A nanobody against a Caulobacter GAF domain

An arginine on a strand, just beyond a loop carrying a cysteine between two leucines, is the landmark of this site on the GAF domain-containing protein from Caulobacter vibrioides.

The target sequence was: MLNPLYAPGGRPGHLALVTVAGFAARAEGRLFDDPQGRRPGLGARRHAFRNSAPPSDISRRPRYIRAMAEAFNDITLSADKATRYAEVADEIASVLDGEPNLTARMATVASMLANSFDSYFWAGFYVVDPTKERELVVGPYQGTLGCLRIAFGRGVCGAAAATGQTQLVPDVHAFPGHIACDGRSQSEIVVPVFDPDGRLIAVFDVDSDKPAAFDEIDQAWLEKILKATFG

The starting nanobody was: QVQLQESGGGLVQAGGSLRLSCAASGSDFLIIYMGWYRQAPGKQRELLASITITGKTYYADSVKDRFTISRDNAKNTVYLQINSLKPEDTAVYYCNSAARDEDGFNDVYWGQGTQVTVSS

This is the structural model for those sequences.
């Protein structure tokens, strides 16, 4: 490195040192002439449903029927969440197919999950610092400015890193030693992320400004997505 | 280590105004976020307003039209202007901060609180 006459083997170091200024000259004109903006309307034509006869008014039924309808509604909302996770998981896998870069994979996961669920107020990775013992540093994320470094065992992220187990926190104010870098956080889930060798490489942290926003469905799907993406 | 000092509380008549201040002091820290909370007796502490290092602000719906958060970076001080005060605004007002130390770790600090009492 100190004395290479060339950068043989295709090392990008010589490109990084020399091409920074040259790269700016390539943006001219091509962005405005791009004809690949095919009409999105090919798939936009929805099946035209008429509103059929209105469904029965559940609120007019006996109390035990209304109680069962309310319980059924809770099951339906859970199934809708699980269905949405399954869709997003497939989309993440498709977008990342063939992409080996860890930063690109993390940034994509954070972006796609944060944009798919209203409960996600903040979503991102805290990465194990390979040069330090038991310390996390903020990686790719979506949301307001996050914490920079978190020690293992400190806060929800530190607990997930130290235990290697998902931390599902329905009320952050009841979590001893909670570290909040934004005061709007009310609930949190943190999922540890392992590489194919089973080594901890990060934690995935999701905060919500809603209480009890996360449950076992979020945990199961996030663990599945993260294992498929990084494991 | 960061210390937060609130000031500007007191007794005020309904319809009046106060300006609360929170001065941050200490060595080798960077303020990432500052927020104002209040807690009335028997109630949970509630976030009222916040401002980040980039200047983004947040306001709770209950105070959005009456309260204004601002800061003076040269003084490491954050202000809460509280206007059109009502008896239900009576509470202890606290500031807090997320601050980053020179080693890059964030921690959260709280002030001691300042009493605001609104008489009818």
């Amino acid at each position: 490195m100190l004395n290479p006459l060339y950068a043989p083997g295709g090392r990008p170091g010589h490109l990084a040192l020399v091409t920074v200024a040259g790269f700016a000259a390539r943006a001219e004109g091509r962005l405005f002439d791009d004809p690949q903006g095919r009409r999105p309307g090919l798939g936009a034509r929805r099946h035209a449903f008429r509103n059929s006869a209105p469904p029965s008014d559940i609120s007019r039924r006996p109390r035990y029927i209304r109680a069962m309808a309310e319980a059924f509604n809770d099951i339906t909302l859970s199934a809708d969440k699980a269905t949405r996770y399954a869709e997003v998981a497939d989309e993440i896998a498709s977008v990342l197919d063939g992409e080996p870069n860890l930063t690109a994979r993390m940034a994509t996961v954070a972006s796609m999950l944060a944009n798919s669920f209203d409960s996600y107020f903040w979503a991102g990775f805290y990465v194990v610092d390979p040069t330090k013992e038991r310390e996390l540093v903020v990686g790719p994320y979506q949301g307001t400015l996050g914490c920079l470094r978190i020690a293992f065992g400190r806060g929800v992220c530190g607990a997930a890193a130290a235990t290697g187990q998902t931390q599902l926190v329905p009320d952050v104010h009841a979590f001893p030693g909670h570290i909040a870098c934004d005061g709007r956080s009310q609930s949190e889930i943190v999922v540890p992320v392992f590489d194919p060798d089973g080594r901890l490489i990060a934690v995935f942290d999701v905060d919500s400004d809603k209480p009890a926003a996360f449950d076992e469905i979020d945990q199961a799907w996030l663990e599945k997505i993260l294992k498929a993406t990084f494991g | 280590q960061v210390q937060l000092q609130e000031s500007g509380g007191g007794l005020v008549q309904a319809g009046g105004s106060l300006r609360l201040s929170c001065a941050a002091s200490g060595s080798d820290f960077l303020i990432i976020y500052m927020g104002w909370y209040r807690q009335a007796p028997g109630k949970q502490r509630e976030l009222l307003a916040s401002i980040t290092i980039t200047g983004k602000t947040y306001y709770a719906d209950s105070v959005k039209d009456r309260f204004t958060i601002s800061r003076d970076n040269a003084k490491n001080t954050v202000y809460l202007q509280i206007n059109s005060l009502k008896p239900e605004d009576t509470a202890v007002y606290y500031c807090n901060s997320a601050a980053r130390d020179e080693d890059g770790f964030n921690d959260v600090y709280w002030g001691q609180g300042t009493q605001v009492t609104v008489s009818s």

All structures and binding effects here were computed, and none was measured. Residues are numbered sequentially along each chain, without an antibody numbering scheme. Each mutant was made from the running best and compared with it. At first that was the starting nanobody, which could not be placed on the target with any confidence.

The first mutant had tryptophan in place of Phe105 in the binder's CDR3, and its predicted affinity for the target worsened. The substitution enlarged an aromatic side chain, but neither version had a reliable pose, so no contact could account for the loss.

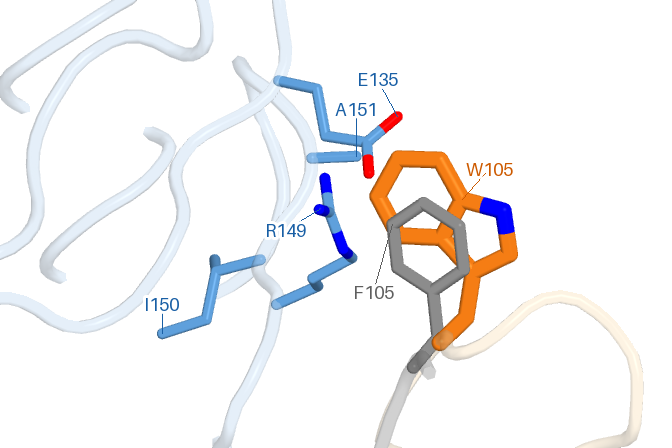
Tryptophan in place of binder Phe105, with the old side chain gray, the new one orange, and target Glu135, Arg149, Ile150 and Ala151 blue. The close-ups each come from a single predicted structure, whose polar contacts are dashed; the text counts only contacts that most of the models share.

The mutant with tryptophan in place of both Arg100 and Gly104 in CDR3 lost predicted affinity. It gave up a positive charge and a flexible glycine for two bulky rings. Its placement stayed uncertain, and the two effects could not be separated.

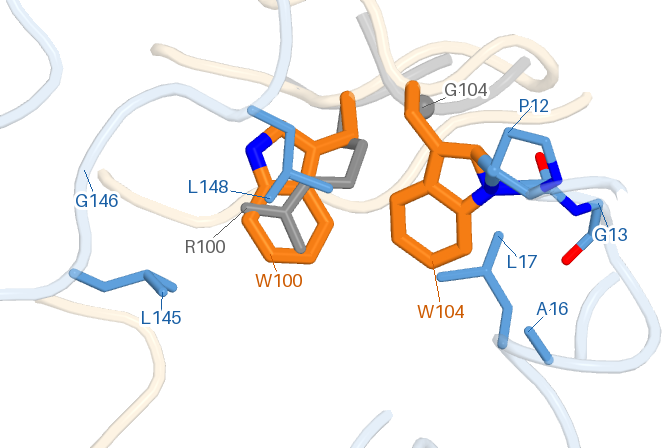
Tryptophans in place of binder Arg100 and Gly104, with the old binder laid onto the new pose near target Pro12, Leu17, Leu145 and Leu148.

With lysine in place of Tyr58 in CDR2 and glutamate in place of Phe105 in CDR3, modelled binding was weaker than for the running best. Two aromatic side chains had become charged ones, with no dependable pose to show which mattered.

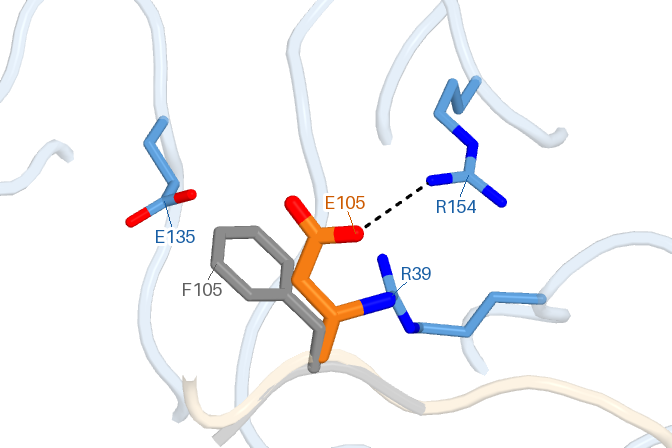
Glutamate in place of binder Phe105, with the old binder laid onto the new pose near target Arg39, Glu135 and Arg154.

Within the binder, glutamine in place of Tyr58 together with valine in place of Phe105 decreased the computed affinity. Uncharged replacements for these rings thus also fell short. One or both rings may have been useful, though the binding mode remained unresolved.

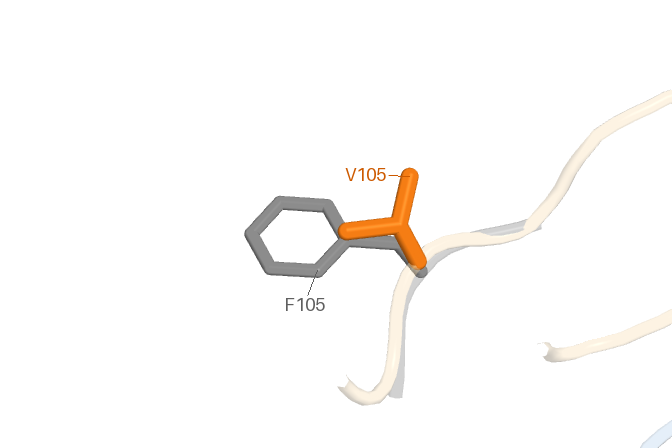
Valine in place of binder Phe105, with the old binder laid onto the new pose and no target residue close enough to draw.

Next came phenylalanine in place of the binder's Arg100, and predicted affinity worsened. A flexible, charged side chain had given way to a hydrophobic ring, but there were no trustworthy contacts to explain the result.

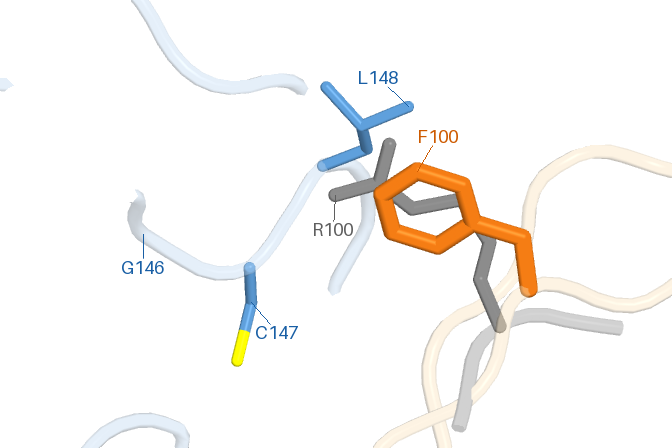
Phenylalanine in place of binder Arg100, beside target Gly146, Cys147 and Leu148.

The mutant with phenylalanine in place of Gly104 in CDR3 kept about the same predicted affinity. The loop seemed to tolerate a ring here, yet the nanobody still found no definite position. The starting sequence remained the running best.

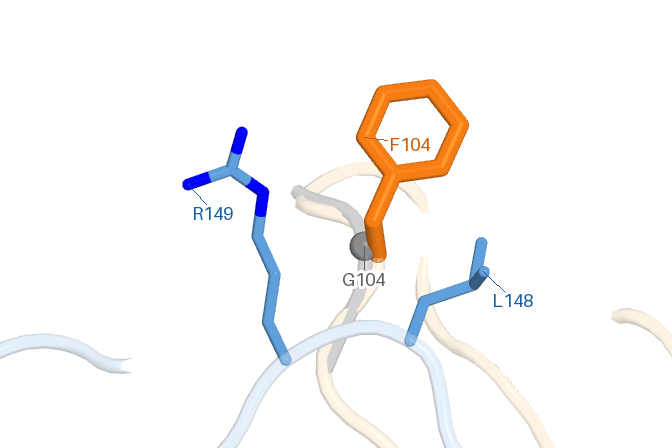
Phenylalanine in place of binder Gly104, beside target Leu148 and Arg149.

Against the running best, alanine in place of Tyr33 in CDR1 with leucine in place of Val108 in CDR3 gave weaker modelled binding. One substitution removed a phenol ring and the other lengthened an aliphatic side chain. Neither could be singled out, and the pose was again uncertain.

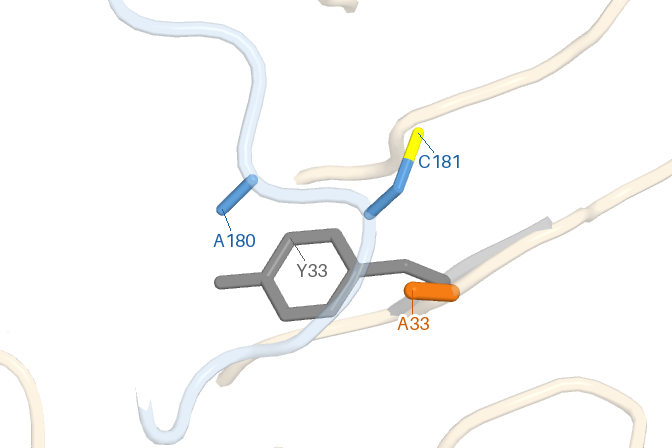
Alanine in place of binder Tyr33, with the old binder laid onto the new pose near target Ala180 and Cys181.

Within CDR3, aspartate in place of Asn106 greatly increased the predicted affinity. Where the asparagine version had no reliable placement, the complex was now well defined. Asp106 lay against target Cys147 and Leu148 and hydrogen-bonded to the backbone of Leu148 and Arg149, while its own backbone bonded to that of Arg149.

The two side chains are nearly the same size, but a carboxylate accepts hydrogen bonds through both oxygens. That probably suited exposed backbone amides, perhaps helped by the nearby arginine's charge. This mutant became the running best.

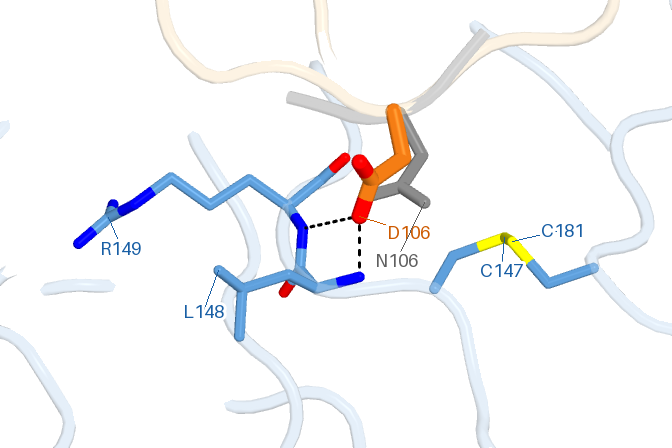
Aspartate in place of binder Asn106, with the old binder laid onto the new pose near target Cys147, Leu148, Arg149 and Cys181.

Lysine in place of Tyr33 in CDR1 followed, and computed affinity worsened. The tyrosine had rested along target Cys181, Asp182 and Gly183, with a hydrogen bond to the Gly183 backbone. Lysine instead bonded to the Cys181 backbone and formed a salt bridge with Asp182, while the pose shifted and binder Ala98 lost its contact with Cys181. The new charge pair apparently could not repay the loss of a broad ring covering this loop.

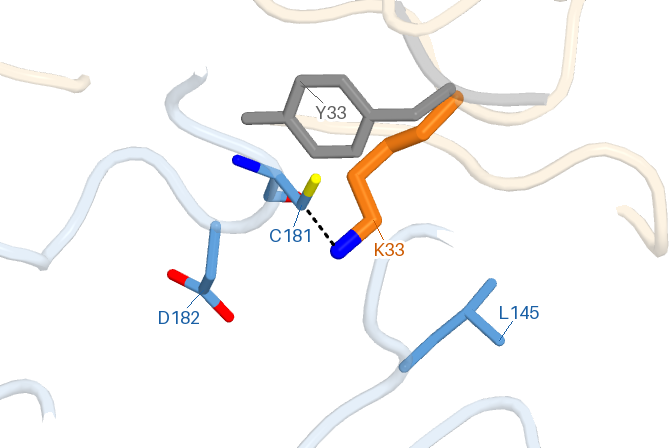
Lysine in place of binder Tyr33, with the old binder laid onto the new pose near target Leu145, Cys181 and Asp182.

The mutant with aspartate in place of Tyr58 in CDR2 lost predicted affinity. Tyrosine had packed against target Arg184, and aspartate kept that contact and added a salt bridge as the pose moved. An aromatic ring offers arginine a wide, flat surface, whereas a carboxylate is small and costly to strip of water, which may be why matching the charges did not pay.

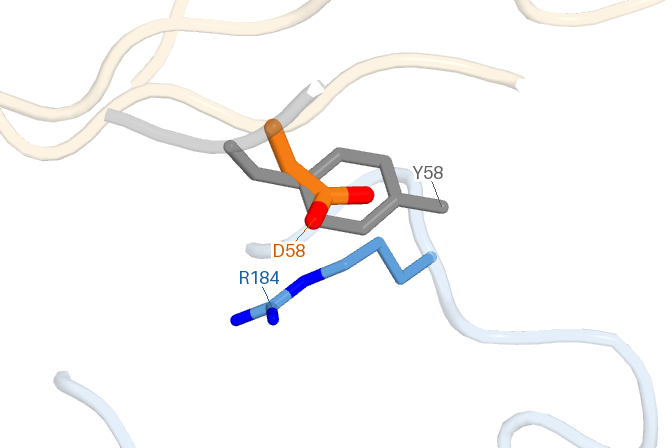
Aspartate in place of binder Tyr58, beside target Arg184.

With asparagine back in place of Asp106 and glutamate in place of Val108, both in CDR3, modelled binding was far weaker than for the running best. Asp106 had held the target backbone at Leu148 and Arg149, and Val108 had sat against target Ile179 and Ala180. Now no reliable pose remained. The reversion alone could plausibly explain this, although a charge beside those nonpolar residues may have added to it.

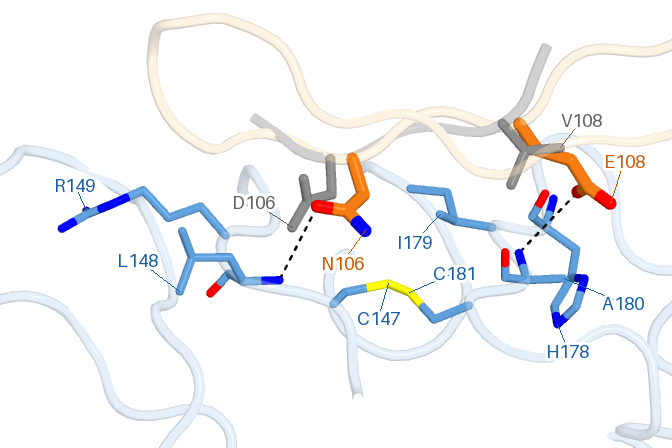
Asparagine in place of binder Asp106 and glutamate in place of Val108, with target Cys147 to Arg149 and His178 to Cys181.

Within the binder, tryptophan in place of Arg100 sharply decreased the predicted affinity. The arginine had only grazed target Leu148, yet the mutant lost its defined placement altogether. So slight a contact does not explain the drop. Since phenylalanine had also fared worse here, a bulky ring or the missing charge may have disturbed the shape of CDR3.

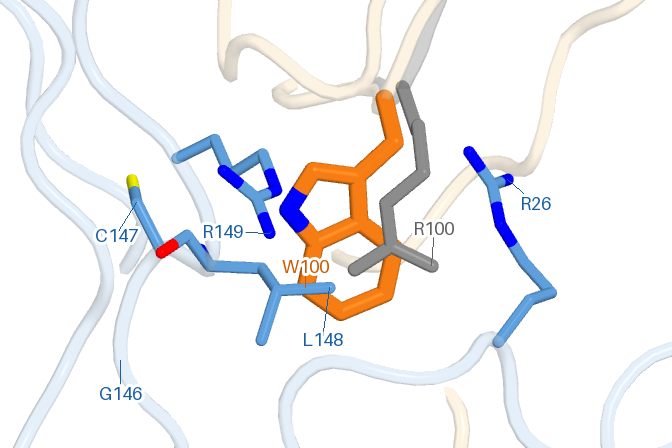
Tryptophan in place of binder Arg100, with the mutant laid onto the earlier pose near target Arg26 and Gly146 to Arg149.

Aspartate in place of Ile53 in CDR2 was then paired with tyrosine in place of Phe105 in CDR3, and expected affinity worsened greatly. Ile53 had only brushed target Leu145, while Phe105 had nestled against Glu135, Arg149, Ile150 and Ala151 on the target's strands. The mutant could not be placed reliably. Either a charge near the leucine or a hydroxyl crowding the strands could have been responsible.

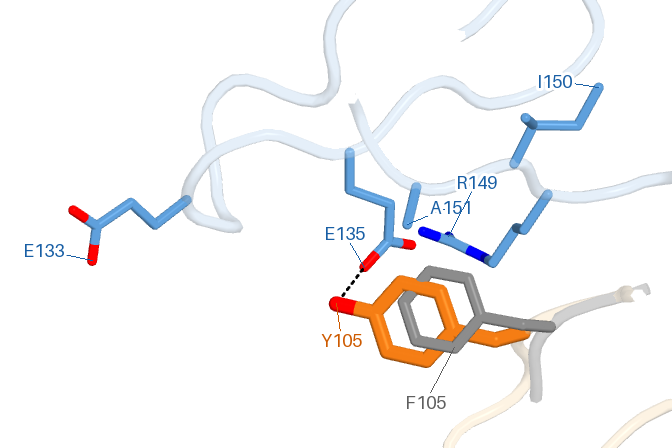
Tyrosine in place of binder Phe105, beside target Glu133, Glu135, Arg149, Ile150 and Ala151.

The mutant with methionine in place of the binder's Phe105 roughly kept its predicted affinity. Although the pose shifted, methionine touched the same target residues, Glu135, Arg149, Ile150 and Ala151. This suggested that the patch needed a sizeable hydrophobic side chain, not necessarily an aromatic one. The running best retained phenylalanine.

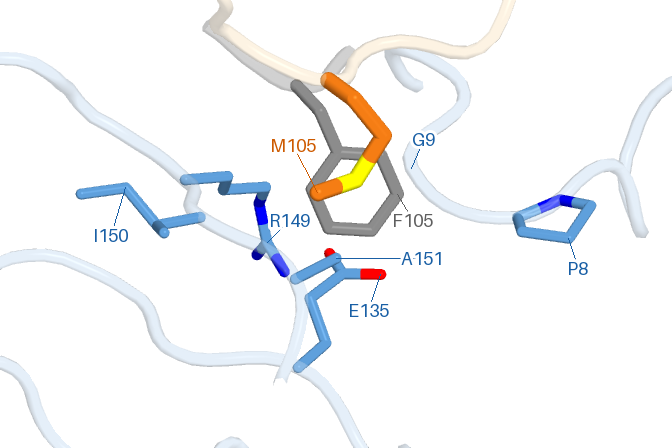
Methionine in place of binder Phe105, with the old binder laid onto the new pose near target Pro8, Gly9, Glu135 and Arg149 to Ala151.

Against the running best, aspartate in place of Phe29 in CDR1 with serine in place of Lys56 in CDR2 gave stronger modelled binding. Neither position made a persistent target contact before or after, but the pose shifted. Binder Arg100 gained a hydrogen bond to the backbone of target Gly146, and binder Gly104 took over from Asp106 in pairing backbone to backbone with target Arg149. Asp106 also traded its packing against target Leu148 for Cys181.

The benefit was presumably indirect, through loop shape or overall charge, and could not be assigned to either substitution alone. Both were carried forward.

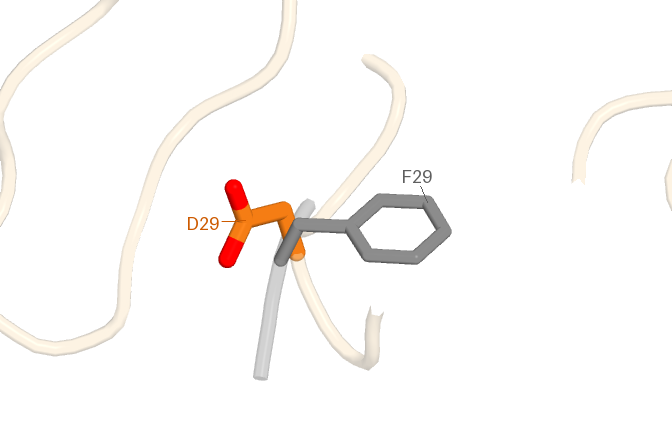
Aspartate in place of binder Phe29, with no target residue close enough to draw.

Within CDR2, glutamate in place of Thr52 increased the predicted affinity. Threonine had made no lasting contact, whereas the longer glutamate reached target Thr144 as the pose adjusted. It also came near target Asp182, where like charges should repel. The added packing or the shift may have outweighed that cost, but the contacts only partly explain the gain. The substitution was kept.

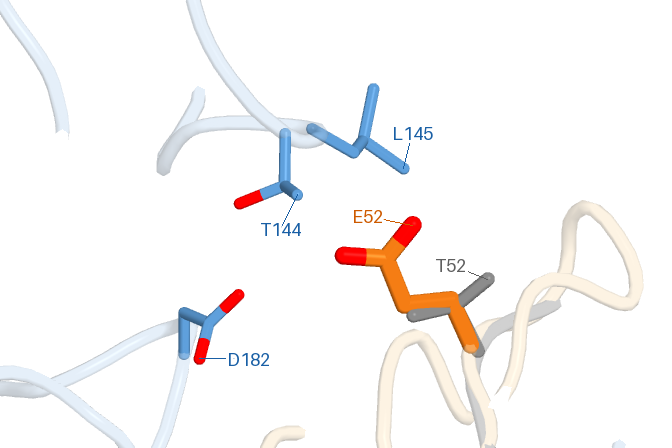
Glutamate in place of binder Thr52, with the old binder laid onto the new pose near target Thr144, Leu145 and Asp182.

The best design overall therefore carried aspartate in place of Phe29, glutamate in place of Thr52, serine in place of Lys56 and aspartate in place of Asn106. It was predicted to bind far better than the start, with a confidently modelled interface.

Its sequence was: QVQLQESGGGLVQAGGSLRLSCAASGSDDLIIYMGWYRQAPGKQRELLASIEITGSTYYADSVKDRFTISRDNAKNTVYLQINSLKPEDTAVYYCNSAARDEDGFDDVYWGQGTQVTVSS

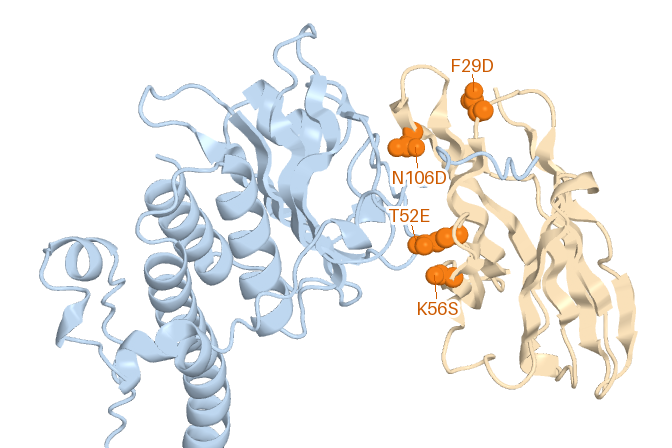
The whole final complex, with the target pale blue, the binder pale orange and the side chains that differ from the start as orange spheres.

Above all, the predictions favored a CDR3 that hydrogen-bonds to the target backbone from Gly146 to Arg149. Aspartate at binder position 106 was central, finally lying against target Cys147 and Cys181 and bonding to the Leu148 backbone. Binder Arg100 and Gly104 flanked it with bonds to Gly146 and Arg149, respectively. Position 105 suited a large hydrophobic side chain, phenylalanine or methionine, against the target's strands. Binder Asp107 formed a salt bridge with target Arg154, although its contribution was never tested.

Along the target loop from Cys181 to Arg184, the predictions favored tyrosines at binder positions 33 and 58. The untested binder residues Leu47 and Ile32 added packing, the first on that loop and the second on target Leu145. Glutamate was preferred to threonine at binder position 52, and Asp29 with Ser56 helped as a pair from outside the interface.

The substitutions to avoid, by these predictions, were asparagine at binder position 106, aromatic rings at 100, and the exchange of either interface tyrosine for a charged residue, even one that made a salt bridge. Aspartate at 53, glutamate at 108, and tyrosine, valine or glutamate at 105 were suspect only as members of pairs, while tryptophan at 105 lost ground before any pose was established. Every retained substitution made the binder more negative, but the loss with aspartate at 58 suggested that added acid helps only where it leaves the packing intact.